# Antibody Fv variants against an S4 domain protein

The target was an RNA-binding S4 domain-containing protein from Flavobacteriia.

Target sequence: MDKKNFKLKEGQPYITLNNLLQVVGIAQTGGHAKIIIQNEEVLVNGLVETRIRNKLVIGDVINTNNIQIEIE

Starting Fv, numbered sequentially along each chain: VH: QVQLVQSGAEVKKPGASVKVSCKAFGYTFINYQIHWVRQAPGQGLEWVGWIIPLLGVANYAQKFQGRVTMTRDTSISTAYMELSRLRSDDTAVYYCARMHPTMHALDIWGQGTMVTVSS VL: DIQMTQSPSSVSASVGDRVTIACRASESIEKYLNWYQQRPGKAPQLLIYAASKLYSGVPSRFSGSGSGTDFTLTINSLQPEDFATYYCQQTDNRLSTFGGGTKLEIK

Backbone model:
Amino acid sequence: MDKKNFKLKEGQPYITLNNLLQVVGIAQTGGHAKIIIQNEEVLVNGLVETRIRNKLVIGDVINTNNIQIEIE
Amino acid sequence: QVQLVQSGAEVKKPGASVKVSCKAFGYTFINYQIHWVRQAPGQGLEWVGWIIPLLGVANYAQKFQGRVTMTRDTSISTAYMELSRLRSDDTAVYYCARMHPTMHALDIWGQGTMVTVSS
Amino acid sequence: DIQMTQSPSSVSASVGDRVTIACRASESIEKYLNWYQQRPGKAPQLLIYAASKLYSGVPSRFSGSGSGTDFTLTINSLQPEDFATYYCQQTDNRLSTFGGGTKLEIK
């Protein structure tokens, strides 16, 4: 399992799940991110997340495609 | 068969700590959050917190922040809850329960552990 | 934190009656609302998840409805084994909260 950190920009309270997947390179497009999320391939804090625009905040942990991402 | 088995009843004095165990059987322990829920005699259910066994990361209700620690030992499929600086109003049955990752619901519960705090 | 307000706190009913129990969230929780049954001296058991989905093995006389902030549990044609306390639970954020419970008693 590959571990990564994603740092929110100063003053940014969250990133949406679909945008995170694109920014870190797991999804190539918004449509690709949507498919991954809606196919139940993404965990947020150990729970399957299907909300494409779920807001991720500092401390959240995302697991997908054998990658673990911690929001910081 | 899927089940959660908890440690036995505890009697404690005020100011002490208690550590309750919750052993999982019949499923892949690291794939499910474990929640802790307590119930004082004659009262309702009160959520204490959760742990992600894969990660060892926990989150607690504000009321318990600073007094509760949730841990696990993945080698024996066991979760733990430790509550410190006990008071008489911590007297309760403490349940562990498994959070189903797609239902977002507590589908399997332990039998409960009575913790009594008395002088 | 989200507060869950459950009403009534108790209800008396007869076998065969239709009983409705309400749960209100202090802010929208979409459909992330569960219902549990607790018989005296026993651990709670899951009845309904995602506001309206019956858990495996739960009789069809139980139903849930609602979304957002207002939710109901309905028992159609009450049976003797339904005398228990019922709890709602929200799971639509990083924290979780139970309602205060509704004790269902036989008349």
């Amino acid at each position: 399992m590959d571990k990564k950190n994603f740092k929110l920009k100063e003053g940014q309270p969250y990133i949406t799940l679909n945008n995170l997947l694109q920014v870190v390179g797991i999804a190539q497009t918004g449509g690709h991110a949507k498919i991954i999320i809606q196919n139940e391939e993404v965990l947020v804090n150990g729970l399957v997340e299907t909300r494409i625009r779920n807001k991720l905040v500092i401390g959240d942990v995302i697991n997908t495609n054998n990658i673990q991402i911690e929001i910081e | 068969q899927v089940q959660l088995v908890q440690s036995g009843a505890e009697v404690k004095k005020p100011g002490a700590s208690v550590k309750v165990s919750c052993k999982a059987f019949g499923y892949t322990f690291i794939n499910y959050q474990i929640h802790w829920v307590r119930q004082a005699p004659g009262q309702g259910l009160e959520w204490v917190g959760w742990i992600i066994p894969l990660l060892g990361v926990a989150n607690y209700a504000q009321k318990f922040q600073g007094r509760v620690t949730m841990t696990r030992d993945t080698s024996i499929s066991t979760a733990y809850m430790e509550l410190s600086r006990l008071r008489s109003d911590d007297t309760a049955v403490y349940y562990c329960a498994r959070m189903h990752p797609t239902m977002h619901a507590l589908d399997i519960w332990g039998q409960g552990t009575m913790v009594t705090v008395s002088s | 934190d989200i507060q869950m307000t459950q009403s009534p706190s108790s209800v008396s009913a007869s076998v065969g009656d239709r009983v409705t129990i309400a749960c209100r969230a202090s802010e929208s929780i979409e459909k992330y609302l569960n219902w549990y049954q607790q018989r005296p001296g026993k651990a709670p058991q899951l009845l309904i998840y995602a506001a309206s989905k019956l858990y495996s093995g739960v009789p069809s006389r139980f139903s849930g409805s609602g979304s957002g902030t207002d939710f109901t549990l309905t028992i159609n044609s009450l049976q003797p084994e339904d005398f228990a306390t019922y709890y709602c639970q929200q799971t639509d954020n990083r924290l979780s909260t139970f309602g205060g419970g509704t004790k269902l008693e036989i008349k």

All structures and shifts in binding described here were predicted, not measured.

## 1. Light-chain position 32

The first variant changed light-chain Y to E at position 32, in CDR-L1, where the ring lay against target R51. Computed binding stayed about level, and the starting design remained the current lead. E32 made no lasting contact, so an acid near the arginine apparently did not guarantee a salt bridge.

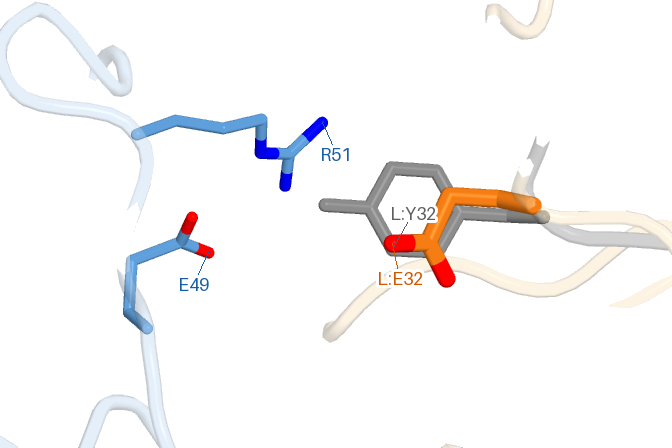
Light-chain Y to E at position 32, with the old side chain gray, the new one orange, and target E49 and R51 blue. Here and below, any dashes link polar atoms that lie close in one sampled model; the description keeps to bonds found in a majority of the models.

## 2. Heavy-chain position 33 and light-chain position 92

Heavy-chain Q to G at position 33 (CDR-H1) was paired with light-chain D to I at position 92 (CDR-L3). Q33 had hydrogen-bonded to the target N45 backbone and rested on target L47, while D92 had grazed target R51.

The variant was a poorer predicted binder and was dropped. G33 lost both contacts, although I92 gained a backbone hydrogen bond to R51 and heavy-chain W50 reached L47. Losing the glutamine may have outweighed these gains, but neither change was tested alone.

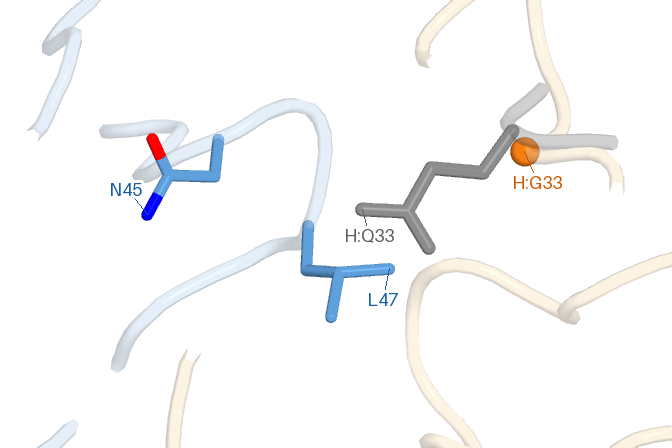
Heavy-chain Q to G at position 33, with target N45 and L47.

## 3. Heavy-chain position 101

Heavy-chain P to K at position 101 replaced a CDR-H3 proline that touched target L47 and shared a backbone-to-backbone hydrogen bond with target V48. Predicted binding hardly moved, so the proline stayed. K101 lost the L47 contact but kept the hydrogen bond, which suggested that the ring's packing was dispensable.

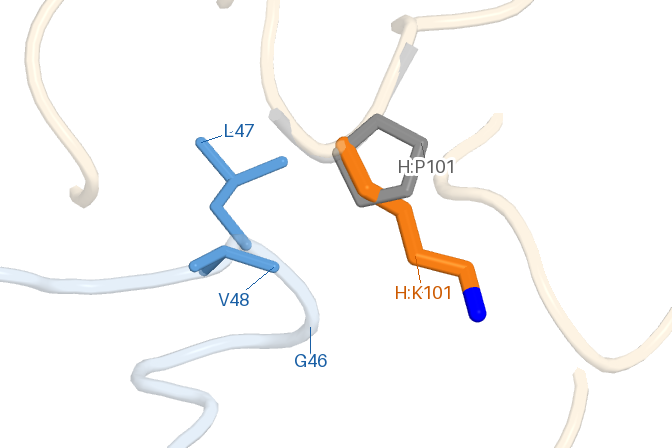
Heavy-chain P to K at position 101, with target G46, L47 and V48.

## 4. Heavy-chain position 101

Heavy-chain P to H at position 101 replaced the same proline beside target L47 and V48. Computed binding went down, and the current lead stood. H101 preserved both the packing and the backbone bond, so the contacts did not explain the decline.

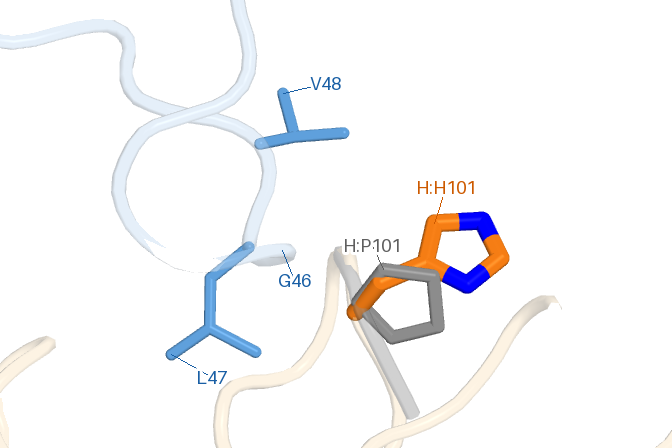
Heavy-chain P to H at position 101, with target G46, L47 and V48.

## 5. Heavy-chain position 100

Next came heavy-chain H to L at position 100, a CDR-H3 site that only brushed target L47. The change was predicted to be roughly neutral and was not kept. L100 had no stable target contact, consistent with a peripheral position.

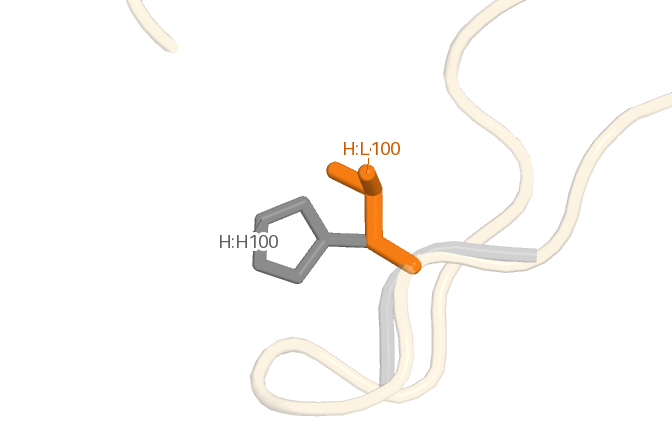
Heavy-chain H to L at position 100, with no target residue near enough to draw.

## 6. Heavy-chain position 99 and light-chain position 30

This variant combined heavy-chain M to L at position 99 (CDR-H3) with light-chain E to D at position 30 (CDR-L1). M99 had sat against target L47, and E30 had skimmed target R51.

Computed binding went down sharply, and both changes were discarded. L99 still met L47 and D30 still skimmed R51. The contacts did not reveal why such conservative changes cost so much, or which was responsible.

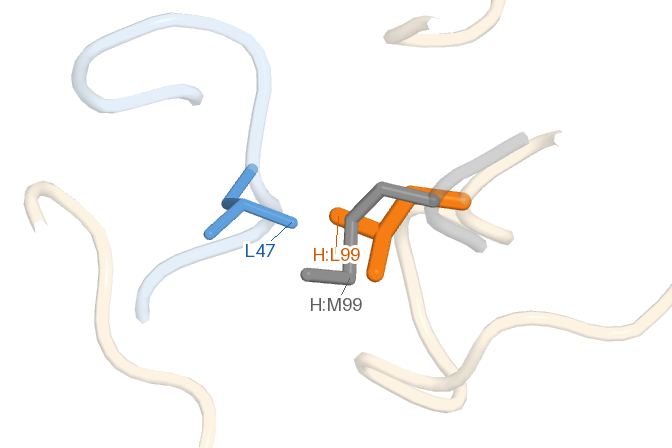
Heavy-chain M to L at position 99, with target L47.

## 7. Heavy-chain position 99

Heavy-chain M to F at position 99 exchanged the flexible side chain on target L47 for an aromatic one. This was predicted to impair binding, so methionine was retained.

F99 left L47 and only grazed target R51, and the Fv shifted. Heavy-chain Q33 and W50 lost their respective hydrogen bond and packing with target N45, and heavy-chain L55 moved from target V61 to N45. Heavy-chain I52 and T102 picked up target L47 and E40, respectively. The rigid ring probably fitted poorly in methionine's space.

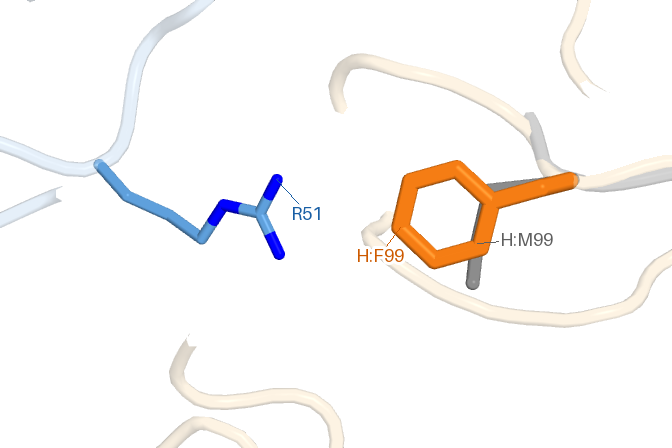
Heavy-chain M to F at position 99, with target R51 and the old binder laid onto the new pose.

## 8. Heavy-chain positions 99 and 104

Two heavy-chain CDR-H3 changes came together: M to Y at position 99 and H to Y at position 104. Both old residues had touched target L47, and H104 had also hydrogen-bonded to the target V48 backbone.

The result was a far poorer predicted binder and was set aside. It could not be placed reliably on the target, leaving its contacts unknown. Crowding around L47 was plausible, though neither tyrosine could be singled out.

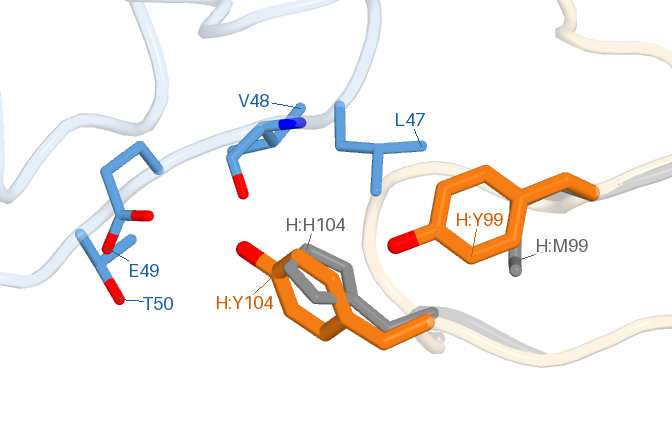
Heavy-chain M to Y at position 99 and H to Y at position 104, laid onto the earlier pose beside target L47, V48, E49 and T50.

## 9. Heavy-chain position 101

Heavy-chain P to L at position 101 again removed the proline contacting target L47 and V48. Computed binding was essentially unchanged, as was the current lead. Like lysine, leucine gave up L47 and kept the backbone bond to V48, an interaction that needs no side-chain atoms.

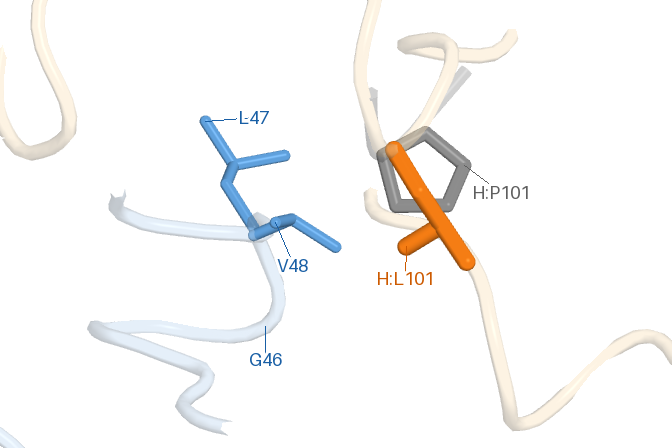
Heavy-chain P to L at position 101, with target G46, L47 and V48.

## 10. Heavy-chain position 101 and light-chain position 32

Heavy-chain P to A at position 101 accompanied light-chain Y to N at position 32. The proline had contacted target L47 and V48, and the tyrosine target R51.

The pair was predicted to impair binding severely and was rejected. A101 retained only the backbone bond, and N32 lost R51. Each loss had been tolerated separately with other replacements, so the cause may have been their combination or these particular side chains.

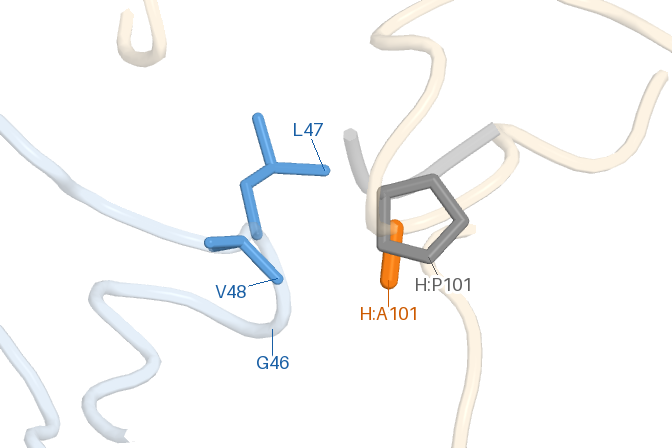
Heavy-chain P to A at position 101, with target G46, L47 and V48.

## 11. Heavy-chain position 33

Heavy-chain Q to Y at position 33 replaced the glutamine that spanned the target N45 backbone and L47. Computed binding went down steeply, and Q33 stayed. No dependable bound arrangement emerged. A bulky ring probably could not reproduce the slender amide's fit against the backbone.

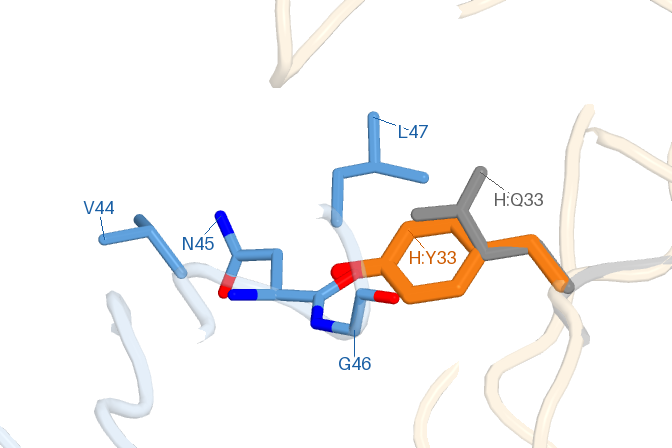
Heavy-chain Q to Y at position 33, laid onto the earlier pose beside target V44, N45, G46 and L47.

## 12. Heavy-chain position 52

In CDR-H2, heavy-chain I to Y at position 52 altered a residue resting on target N45. This variant was a better predicted binder and became the current lead. Y52 covered both N45 and target G46. Glycine leaves its backbone accessible, which likely suited a flat aromatic ring.

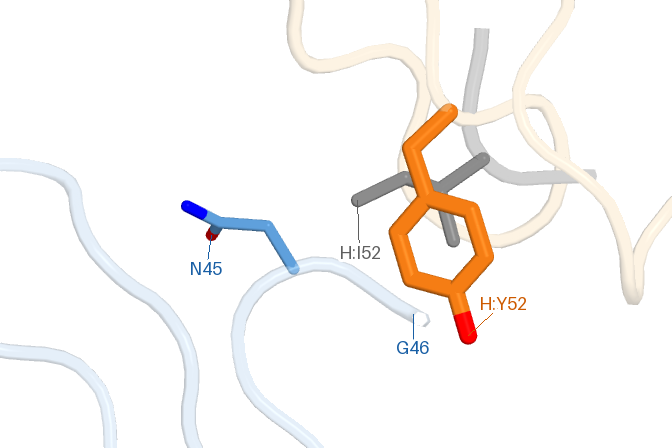
Heavy-chain I to Y at position 52, with target N45 and G46.

## 13. Heavy-chain position 33 and light-chain position 94

Heavy-chain Q to S at position 33 was combined with light-chain R to G at position 94 (CDR-L3). Q33 had engaged target N45 and L47, while R94 had lain against target V57 and formed a salt bridge with target D60.

Computed binding went down a long way, and neither change was kept. S33 had no persistent contact, and G94 only brushed N45 and L47. Heavy-chain Y52 moved from N45 to target L43 and N63, and heavy-chain L54 reached target M1. Heavy-chain L55 and P101 lost their packing against target V61 and L47, respectively. Removing two polar anchors together probably let the Fv slide.

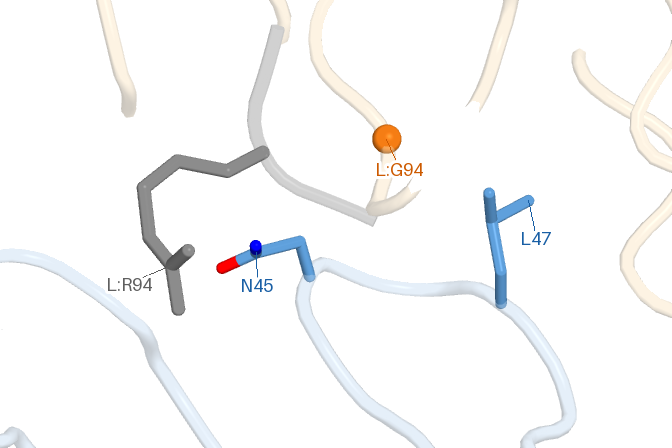
Light-chain R to G at position 94, with target N45 and L47 and the old binder laid onto the new pose.

## 14. Heavy-chain position 104

Heavy-chain H to L at position 104 replaced the histidine that touched target L47 and hydrogen-bonded to the target V48 backbone. The variant was a comparable predicted binder and was not adopted. L104 kept only the packing, suggesting that a hydrophobic contact could suffice here.

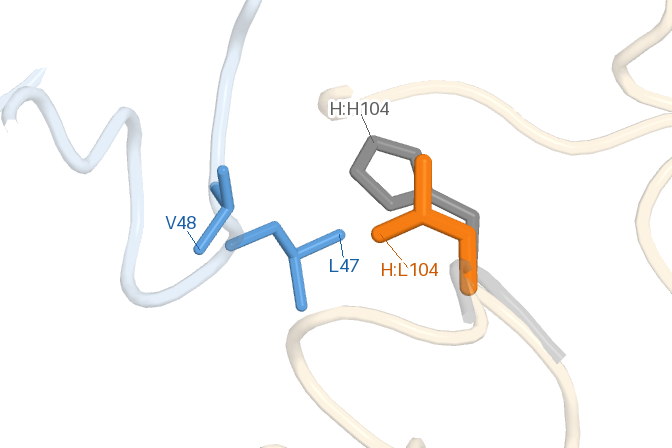
Heavy-chain H to L at position 104, with target L47 and V48.

## 15. Heavy-chain position 55

Heavy-chain L to A at position 55 shortened a CDR-H2 side chain lying on target V61. The change was predicted to improve binding and joined Y52 in the current lead. A55 still touched V61, heavy-chain V57 now did too, and heavy-chain L54 met target M1. The smaller residue may have let the loop settle closer.

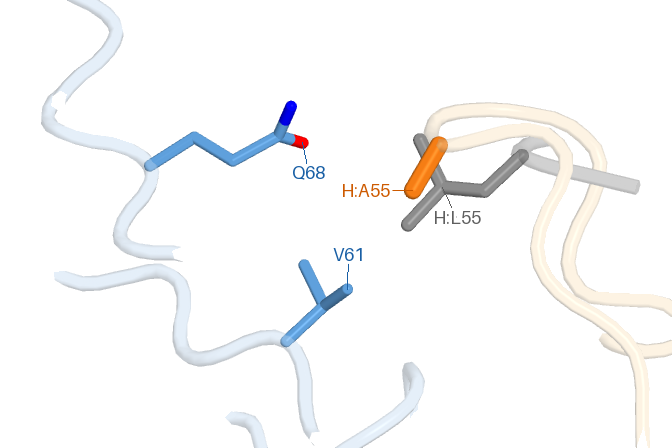
Heavy-chain L to A at position 55, with target V61 and Q68.

## 16. Light-chain positions 92 and 93

Light-chain CDR-L3 received D to Y at position 92 and N to T at position 93. In the current lead, D92 grazed target L47, while N93 made a backbone hydrogen bond to target N45 and further hydrogen bonds to target E49 and N54.

Computed binding went up, and both changes were carried forward. Y92 lay against target R51 and formed a backbone hydrogen bond to it. T93 held no steady contact, and heavy-chain L54 lost target M1. An aromatic ring beside arginine may have outweighed the lost bonds, but the two changes were not separated.

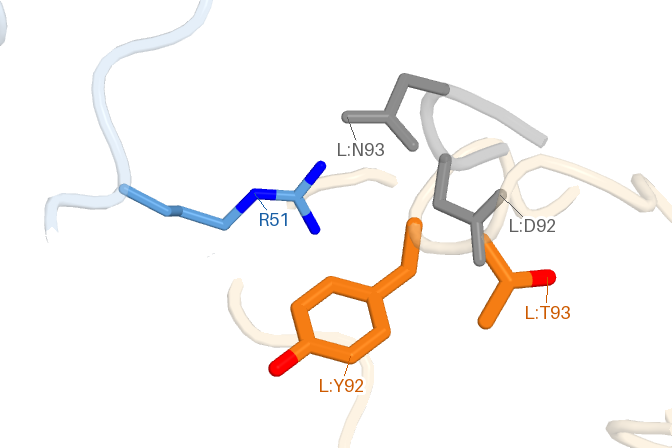
Light-chain D to Y at position 92 and N to T at position 93, with target R51 and the old binder laid onto the new pose.

## Final design and target preferences

Variant 16 was the best overall and a far better predicted binder than the start. It carried heavy-chain Y52 and A55 with light-chain Y92 and T93.

Final sequence: VH: QVQLVQSGAEVKKPGASVKVSCKAFGYTFINYQIHWVRQAPGQGLEWVGWIYPLAGVANYAQKFQGRVTMTRDTSISTAYMELSRLRSDDTAVYYCARMHPTMHALDIWGQGTMVTVSS VL: DIQMTQSPSSVSASVGDRVTIACRASESIEKYLNWYQQRPGKAPQLLIYAASKLYSGVPSRFSGSGSGTDFTLTINSLQPEDFATYYCQQTYTRLSTFGGGTKLEIK

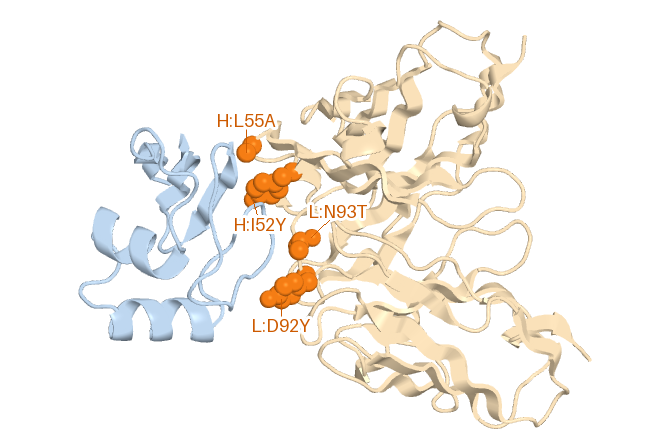
The final complex, with the target pale blue, the binder pale orange, and side chains that differ from the start as orange spheres.

The confidently modelled final interface centred on the target loop from N45 to V48. There, the predictions favored a slender hydrogen-bonding glutamine at heavy-chain position 33, a flexible methionine at 99 against target L47, and aromatic rings at 50 and 52 over target N45 and G46. Heavy-chain P101, T102 and H104 engaged target V48. Position 101 tolerated lysine or leucine, and 104 tolerated leucine.

Around this core, the predictions favored a small residue at heavy-chain position 55 beside target V61. The preferred light chain paired R94 with target D60 and placed Y32 and Y92 against target R51, although Y32 was replaceable by glutamate and positions 92 and 94 were only tested in pairs.

The predictions argued against aromatic residues at heavy-chain positions 33 and 99, histidine at heavy-chain 101, and stripping heavy-chain Q33 and light-chain R94 together.